Reading a nanobody's grip on a NACHT N-terminal domain protein, one replacement at a time

The surface in question is mostly helical: a stretch where greasy side chains and an exposed tryptophan sit among many acidic and a few basic residues, with a short loop near the start of the chain at its edge. It belongs to the NACHT-NTPase and P-loop NTPases N-terminal domain-containing protein from Nostocales, and the sequence shown may be one domain of it. The binder is a nanobody, a single antibody domain that reaches its target mainly through three loops, CDR1, CDR2 and CDR3. Every structure and every change in binding described here is a model's prediction; none was observed in an experiment.

Target sequence: MEPTTMTATAIGSLLLVKIGEGAATEVGKQVFEKFKKLLSPLLHEKAKKLLSLLRIKLPNAAKAIEQAPELPLDMNTIEVELQTAIQSDDELANAVWEIDKVVKEDPELTQAVTELVDDIKSQPSGKQNFTNFIEKVVNLVQGTGASINIDKQDIHF
Starting nanobody, the first baseline: QVQLQESGGGLVQAGGSLRLSCAASGRDVNLKIAGWFRKAPGKEREFVAAIQLSFDNPYYADSVKGRFAFSRDNAKNTVYLQMNSLKPEDTAVYYCVAKERFTLDVENEGVWDYWGQGTQVTVSS

This is the structural model for those sequences.
Amino acid sequence: MEPTTMTATAIGSLLLVKIGEGAATEVGKQVFEKFKKLLSPLLHEKAKKLLSLLRIKLPNAAKAIEQAPELPLDMNTIEVELQTAIQSDDELANAVWEIDKVVKEDPELTQAVTELVDDIKSQPSGKQNFTNFIEKVVNLVQGTGASINIDKQDIHF
Amino acid sequence: QVQLQESGGGLVQAGGSLRLSCAASGRDVNLKIAGWFRKAPGKEREFVAAIQLSFDNPYYADSVKGRFAFSRDNAKNTVYLQMNSLKPEDTAVYYCVAKERFTLDVENEGVWDYWGQGTQVTVSS
Repeated sequence: MEPTTMTATAIGSLLLVKIGEGAATEVGKQVFEKFKKLLSPLLHEKAKKLLSLLRIKLPNAAKAIEQAPELPLDMNTIEVELQTAIQSDDELANAVWEIDKVVKEDPELTQAVTELVDDIKSQPSGKQNFTNFIEKVVNLVQGTGASINIDKQDIHF
Repeated sequence: QVQLQESGGGLVQAGGSLRLSCAASGRDVNLKIAGWFRKAPGKEREFVAAIQLSFDNPYYADSVKGRFAFSRDNAKNTVYLQMNSLKPEDTAVYYCVAKERFTLDVENEGVWDYWGQGTQVTVSS
């Protein structure tokens, strides 16, 4: 079992918000607007709070997050740094806790953050492709229920 | 030196409710987080819920979210777990836990400083 999923969720949420604040000319406009609607005002509020604390308390982690995707993001290193810092910083710990609560109360957001974290960890030193990520997430939250069992029939002759 | 004392367990029909209590004594210790774990027969102990005491911020396992609710009585150093819409799979020994320093790793049994003795909850069908 991983040491903590709240830390990864918090970092993933910061990146998700950053992606939504960018210009995504390579995805279709409709797809990007659907992606942005996943990002509630409350999530933006909590993400801004956490990032402001990181700039003061963990400036190298904040810089790494802010430089994605232009530079590769080492999720595991940032995760360890944050896990260590929250042991002695209640304000930072509460900011992480609050983001996790916002995410966990929203199943679509949970799915999006989980997919982003998984994608980044699967390519730790590789270039991230947020265009493909945005398309994947929009399809997943709008209903991978559109994944269709049309070829699953009882073939009896 | 903190002692945690649970109460409120018992037998209840499916769909019913119980309220667990956990009182802390040794009150000069600044507890930052409290929580609940449960152990069902044949299963590993699992996380149920935690609350950040300074900020009154509860957090729930997916299996109980929407059915269980944390509350507290600040004057009595007591936290409560209101358990509604109980199911037979909620049958377990419930343990109160607490910690002096905050941790995000709440689902890890090993991070908790103090454990209660446990109270049995049995949900019959």

Residues are counted straight along each chain, not by an antibody numbering scheme. The target's helices offer Ile86, Gln87, Asp90, Glu91, Ala93, Asn94, Val96, Trp97, Glu98, Asp100, Lys101, Lys104 and Glu105; its loop offers Pro3, Thr5 and Met6. The model can't place the starting nanobody on this surface with confidence. Each design below is compared with the baseline, meaning the best design so far.

What happens when CDR2 takes two replacements, Ala50 to Phe and Asn57 to Gln? One swaps a tiny side chain for a large aromatic ring; the other lengthens an amide.
Result: predicted binding is weaker, and the baseline stays as it is. Neither version has a trustworthy placement, so contacts can't explain the drop or divide it between the two replacements.

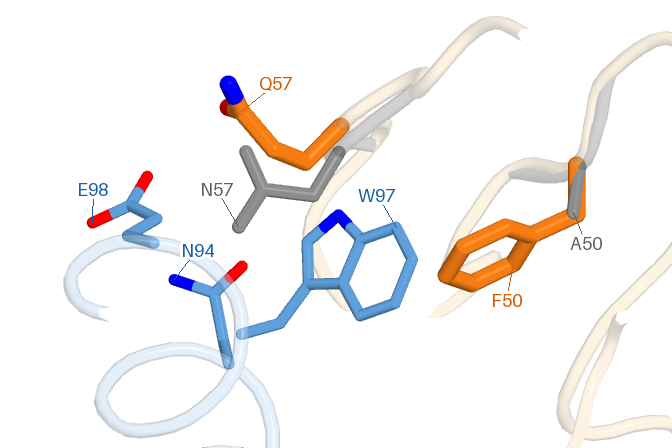
Ala50 to Phe and Asn57 to Gln, with the old side chains in gray, the new ones in orange and the target's Asn94, Trp97 and Glu98 in blue; the old binder is laid onto the new pose. In every panel, a dashed line is a polar contact in that particular model; the text goes by what most predictions agree on, which may be fewer bonds.

Suppose Ala50 becomes Leu instead, a smaller step up in size, while Asp105 to Glu in CDR3 keeps the charge and adds length. Which way does the prediction move?
Result: weaker again, so the baseline is unchanged. With no dependable pose before or after, the cause stays open.

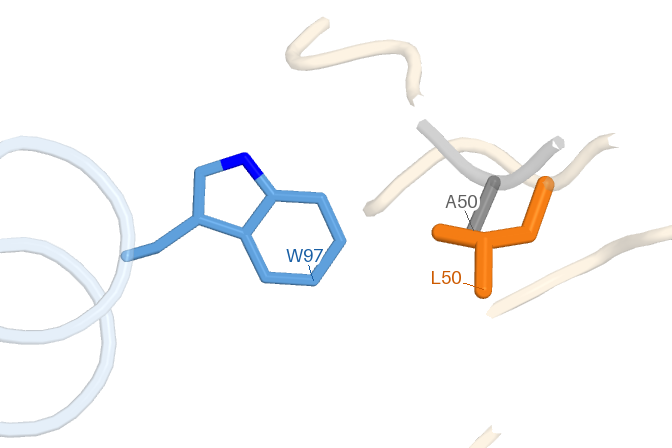
Ala50 to Leu, shown with the target's Trp97.

How does the baseline respond to Asn57 to Arg in CDR2, which brings a long positive side chain, together with Val106 to Thr in CDR3, which makes a greasy position more polar?
Result: this design is also predicted to bind more weakly, and the baseline holds. Once more there are no reliable contacts to compare, and the two effects can't be separated.

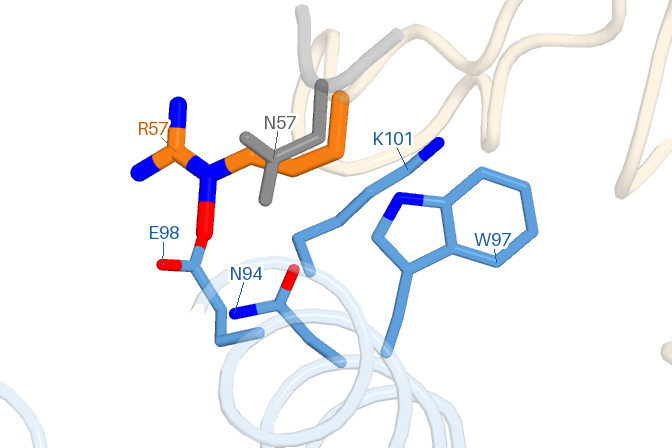
Asn57 to Arg, shown with the target's Asn94, Trp97, Glu98 and Lys101.

Now a single replacement in CDR2: Ile51 to Leu. The two side chains have the same atoms, branched differently. Can that matter?
Result: predicted binding is stronger, and since nothing else changes, the effect belongs to this replacement. The baseline now carries Leu51. Its contacts can be read, where those of Ile51 could not, yet Leu51 only grazes the target's Trp97. So slight a touch doesn't explain the gain; a better fit of the loop is one possible inference.

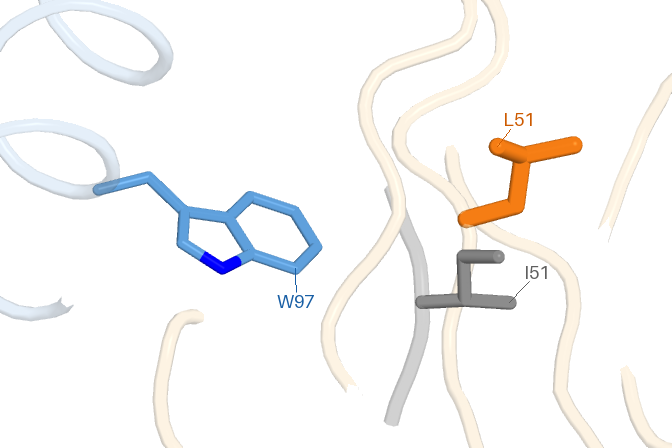
Ile51 to Leu, shown with the target's Trp97.

What if CDR2 takes Ala50 to Ile and Tyr59 to Leu, one residue growing and the other losing its ring and hydroxyl?
Result: predicted binding is much weaker, and the baseline stays. There, Ala50 rests against the target's Trp97, while Tyr59 lies against Met6, Trp97, Lys101 and Lys104 and hydrogen-bonds to Lys104. The new design has no confident placement. Leu can't make Tyr59's side-chain hydrogen bond, a likely part of the loss, but Ile50 may contribute too.

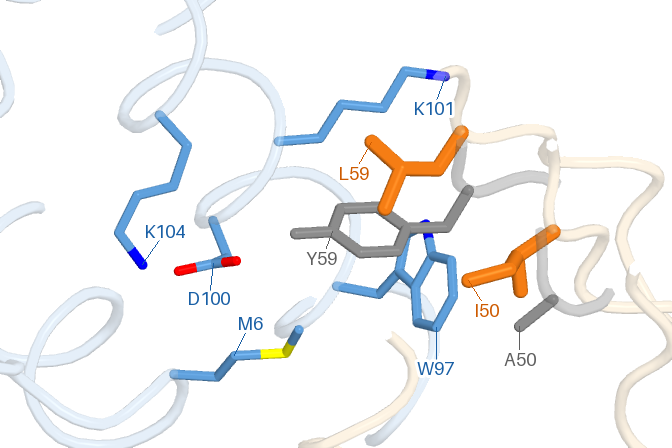
Ala50 to Ile and Tyr59 to Leu, shown with the target's Met6, Trp97, Asp100, Lys101 and Lys104.

Next in CDR2 come Phe55 to Leu, which gives up an aromatic ring, and Pro58 to Thr, which replaces a rigid residue with a flexible polar one. Does the baseline tolerate them?
Result: much weaker predicted binding; the baseline remains. In it, Phe55 covers the target's Asp90, Glu91 and Asn94, and the backbone of Pro58 hydrogen-bonds to Lys101. Neither contact can be seen reliably afterward. Leu offers less surface than Phe, which may matter, but the pair was tested only together.

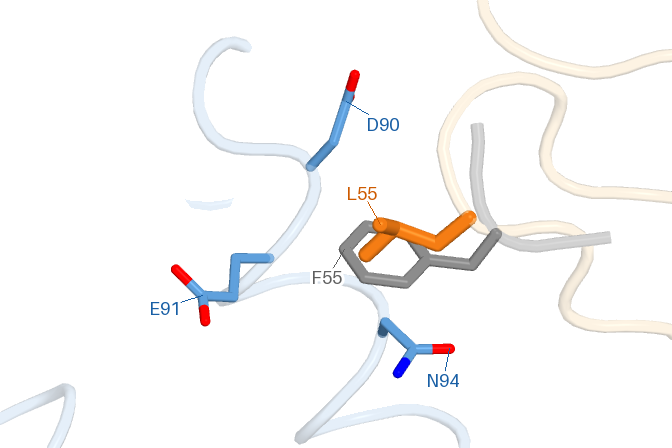
Phe55 to Leu, shown with the target's Asp90, Glu91 and Asn94.

What does the model make of Leu51 to Ile, which restores the starting residue, combined with Asn57 to Tyr?
Result: the prediction is much weaker binding, so the baseline keeps Leu51 and Asn57. The side chain of Asn57 had hydrogen bonds to the target's Asn94, Glu98 and Lys101; the new design has no confident pose. Restoring Ile51 alone would simply recreate the starting nanobody, a smaller step down, so Tyr57 probably adds to the loss. An inference that fits is that bulky Tyr can't replace a compact amide.

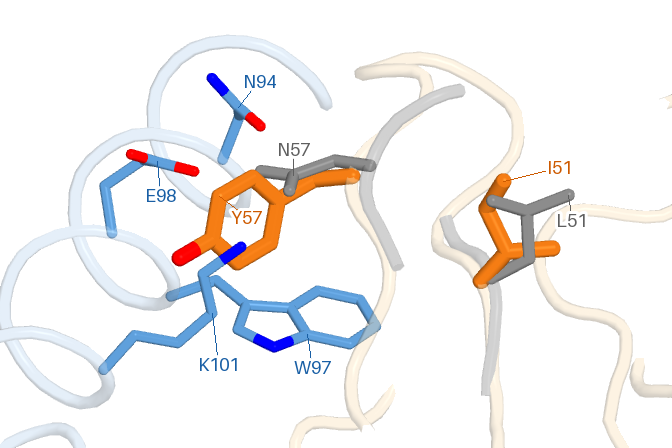
Leu51 to Ile and Asn57 to Tyr, laid onto the earlier design's pose, with the target's Asn94, Trp97, Glu98 and Lys101.

Consider Gln52 to Leu in CDR2, polar to greasy, alongside Lys99 to Ala in CDR3, which removes a charge. What becomes of the binding?
Result: it is predicted to be much stronger, and the baseline now carries Leu52 and Ala99. Gln52's side chain had hydrogen-bonded to the backbone of the target's Asp90; Leu52 gives that up but still packs against Asn94 and Trp97. Position 99 has no steady target contact either way. Elsewhere, Asn57 gains a backbone hydrogen bond to Trp97, and Phe102 gains packing on Ile86 and a backbone hydrogen bond to Gln87, while Ser54's hydrogen bond to Asp90 and Leu104's packing on Ile86 disappear. A greasy side chain plausibly suits Trp97 better, though the credit can't be assigned for certain.

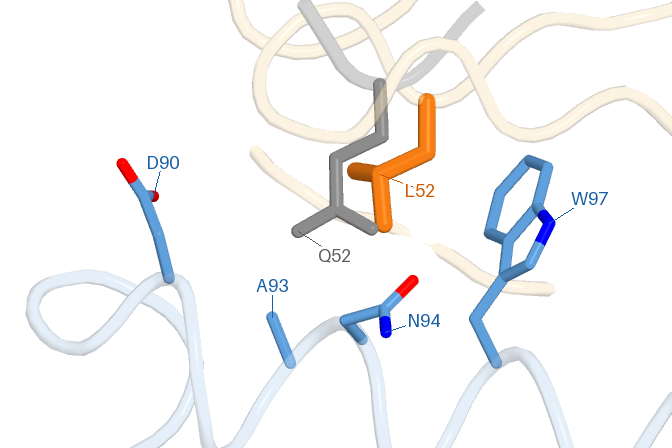
Gln52 to Leu, shown with the target's Asp90, Ala93, Asn94 and Trp97.

In CDR3, how do Arg101 to Glu, a reversal of charge, and Phe102 to Leu, ring to branched chain, fare together?
Result: predicted binding is weaker, and the baseline stands. Arg101 loses its packing on the target's Gln87. Phe102 had packed on Ile86, Ala93 and Trp97 and hydrogen-bonded through its backbone to Gln87; Leu102 touches Ile86, Gln87 and Asp90 instead. New hydrogen bonds from Ser54 to Asp90 and from Tyr59 to Asp100 don't make up the difference. Losing the ring beside Trp97 is a reasonable suspect, not a proven one.

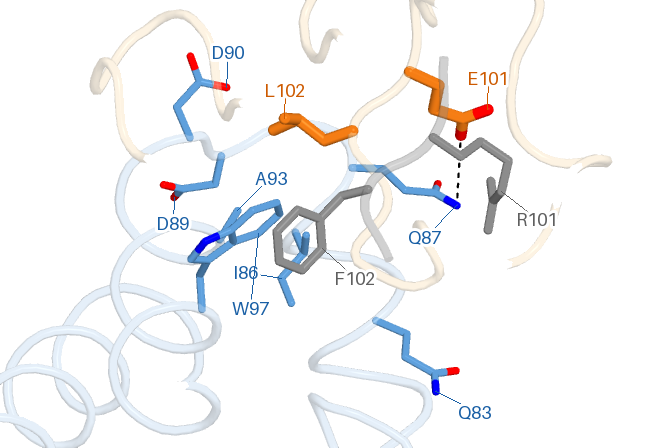
Arg101 to Glu and Phe102 to Leu, shown with the target's Ile86, Gln87, Asp90, Ala93 and Trp97.

The target has acidic residues near CDR2. What follows from Phe55 to Arg, which adds a positive charge, made together with Leu51 to Ala?
Result: much weaker binding is predicted, and the baseline is kept. Phe55 had packed on the target's Asp90, Glu91 and Asn94, and Leu51 had lightly touched Trp97; no confident pose remains. Opposite charge evidently doesn't rescue this pair, perhaps because Arg can't replace the ring's greasy cover, though the smaller Ala51 may also cost something.

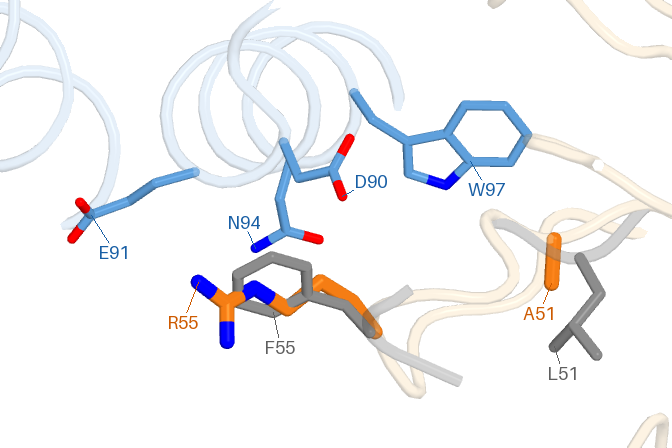
Leu51 to Ala and Phe55 to Arg, shown with the target's Asp90, Glu91, Asn94 and Trp97.

What does Ser54 to His do on its own, putting a ring where CDR2 had a very small side chain?
Result: predicted binding becomes much weaker, and this replacement alone is responsible. The baseline retains Ser54. Both residues pack on the target's Asp90; the one listed loss is elsewhere, the backbone hydrogen bond from Leu104 to Lys104. The contacts explain only part of so large a drop, though His's extra bulk may disturb the fit.

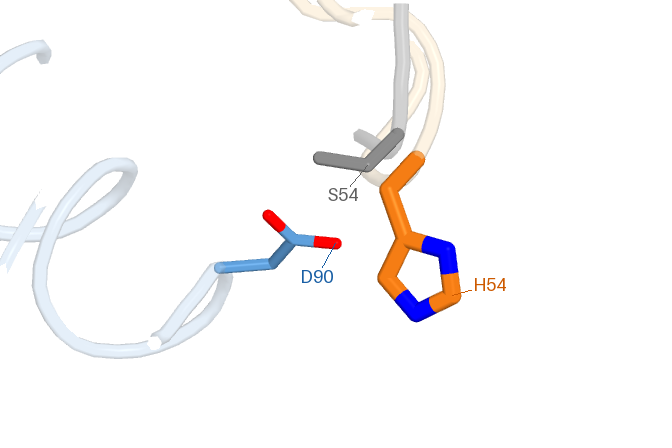
Ser54 to His, shown with the target's Asp90.

Could position 52 take an aromatic residue? This design makes Leu52 to Tyr in CDR2 and Val106 to Ile in CDR3.
Result: the model predicts much weaker binding, leaving the baseline alone. Leu52 had packed on the target's Asn94 and Trp97, and Val106 on Trp97. With the new pair, the pose is no longer dependable. Both side chains grow near the same tryptophan, so crowding is a fair inference, but not one that singles out either.

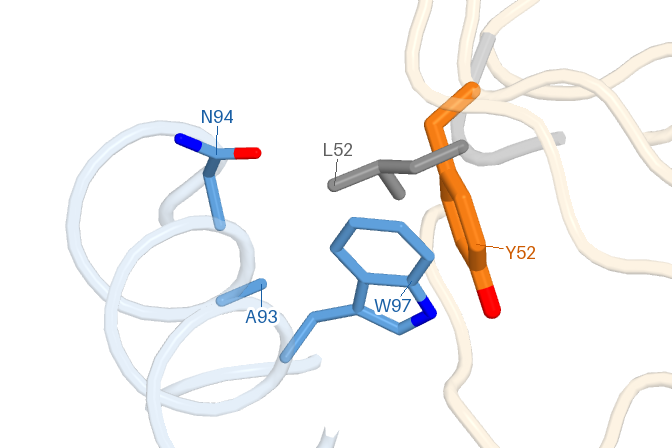
Leu52 to Tyr, shown with the target's Ala93, Asn94 and Trp97.

Two lysines come next: Pro58 to Lys in CDR2 and Arg101 to Lys in CDR3, the second keeping its positive charge. What is the effect?
Result: binding is predicted to be much weaker, and the baseline does not change. Pro58's backbone hydrogen bond to the target's Lys101 and Arg101's packing on Gln87 can no longer be placed with confidence. A new positive charge near Lys101 could repel it, although the pair leaves the blame shared.

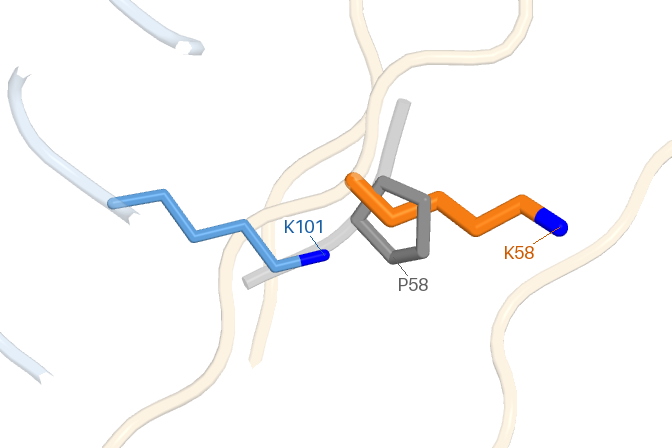
Pro58 to Lys, shown with the target's Lys101.

What if Tyr59 to Leu returns, this time with Asp105 to Ser in CDR3?
Result: weaker predicted binding, and the baseline keeps Tyr59 and Asp105. Tyr59 had packed on the target's Trp97, Lys101 and Lys104; Leu59 keeps the first two and loses Lys104. Position 105 has no steady contact in either version. The shorter reach of Leu is the likelier reason, but the replacements weren't separated.

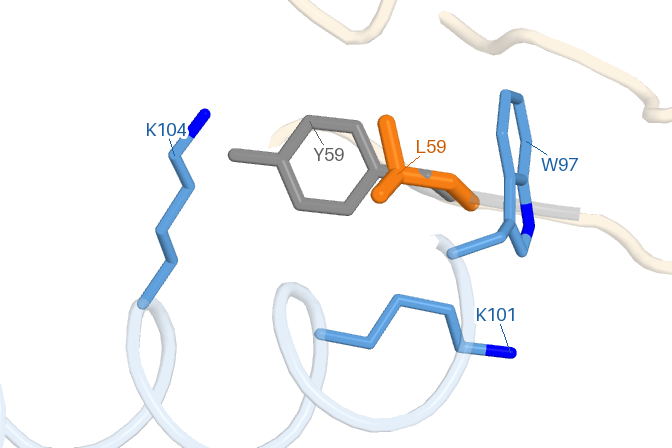
Tyr59 to Leu, shown with the target's Trp97, Lys101 and Lys104.

Tyrosine combines a ring with a hydroxyl. What happens when it enters twice, as Phe55 to Tyr in CDR2 and Asp105 to Tyr in CDR3?
Result: predicted binding is stronger, and the baseline now carries both tyrosines. Tyr55 keeps Phe55's packing on the target's Asp90, Glu91 and Asn94. Asp105 had no steady contact, whereas Tyr105 packs on Met6 and its side chain hydrogen-bonds to the backbone of Thr5 and Met6. The new contacts point to position 105, without ruling out help from 55.

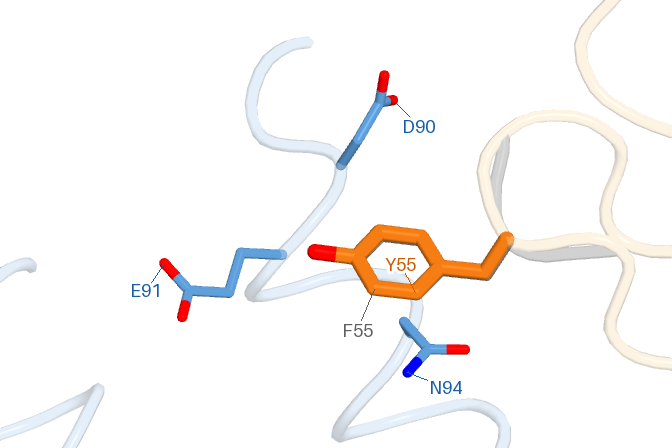
Phe55 to Tyr, shown with the target's Asp90, Glu91 and Asn94.

How does CDR2 take Leu52 to Phe together with Tyr55 to Asn, one side chain gaining a ring and the other losing one?
Result: much weaker binding is predicted, and the baseline is retained. Leu52's packing on the target's Asn94 and Trp97, and Tyr55's on Asp90, Glu91 and Asn94, give way to a design with no confident pose. Small, polar Asn covers less surface than Tyr, a plausible cause, while Phe52 may be too large.

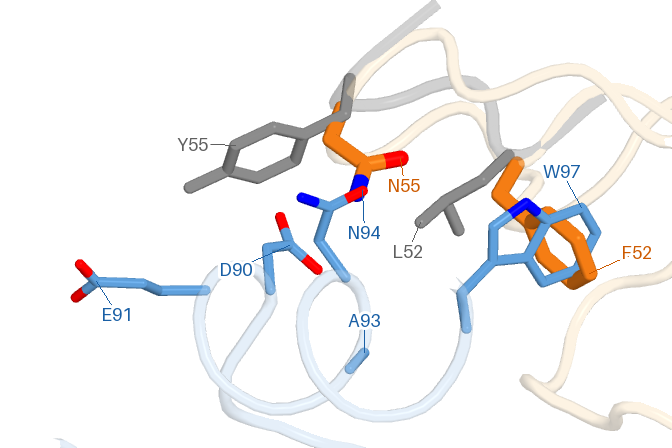
Leu52 to Phe and Tyr55 to Asn, laid onto the earlier design's pose, with the target's Asp90, Glu91, Ala93, Asn94 and Trp97.

The best design overall is therefore the one with Leu51, Leu52, Tyr55, Ala99 and Tyr105. Its predicted binding is much stronger than the starting nanobody's, and its modelled interface is confident.

Best design: QVQLQESGGGLVQAGGSLRLSCAASGRDVNLKIAGWFRKAPGKEREFVAALLLSYDNPYYADSVKGRFAFSRDNAKNTVYLQMNSLKPEDTAVYYCVAAERFTLYVENEGVWDYWGQGTQVTVSS

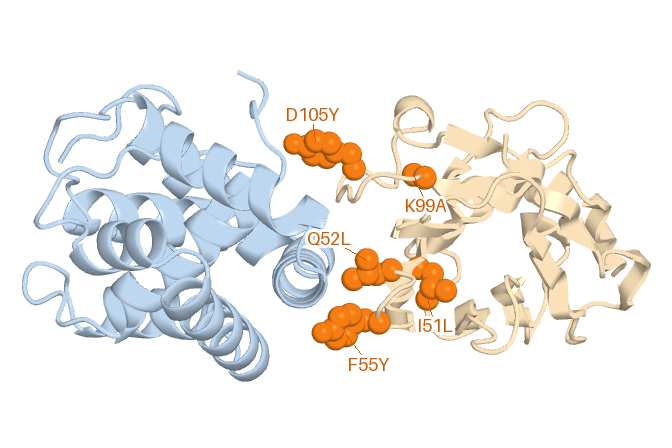
The whole complex, with the target in pale blue, the binder in pale orange and the side chains that differ from the start as orange spheres.

What does this target want from a binder? The predictions favor a greasy center around the target's Trp97. In the best design, Ile33, Ala50, Leu52, Phe102, Leu104 and Val106 all pack there. Position 51 prefers Leu to Ile, a result seen in isolation. Position 52 appears to favor Leu over Gln, Tyr or Phe, and Ala50 is best left small, since Phe, Leu and Ile each appeared in weaker designs.

Around that center, the predictions favor particular shapes and polar groups. Position 55 suits an aromatic residue, Phe or Tyr, over Leu, Arg or Asn. Asn57 hydrogen-bonds to Asn94, Glu98 and Lys101, and Gln, Arg and Tyr all came with losses. Pro58 and Tyr59 also seem worth keeping. Tyr105 reaches the loop at Thr5 and Met6. Lys32 and Lys65 form modelled salt bridges with Asp90 and Glu105, but neither was varied, so their importance is untested.

The clearest thing to avoid is His at position 54, which was tested alone. Most other cautions come from paired replacements and are weaker evidence: avoid adding bulk near Trp97, trading away the rings at 55, 59 and 102, or counting on charge alone to replace good packing.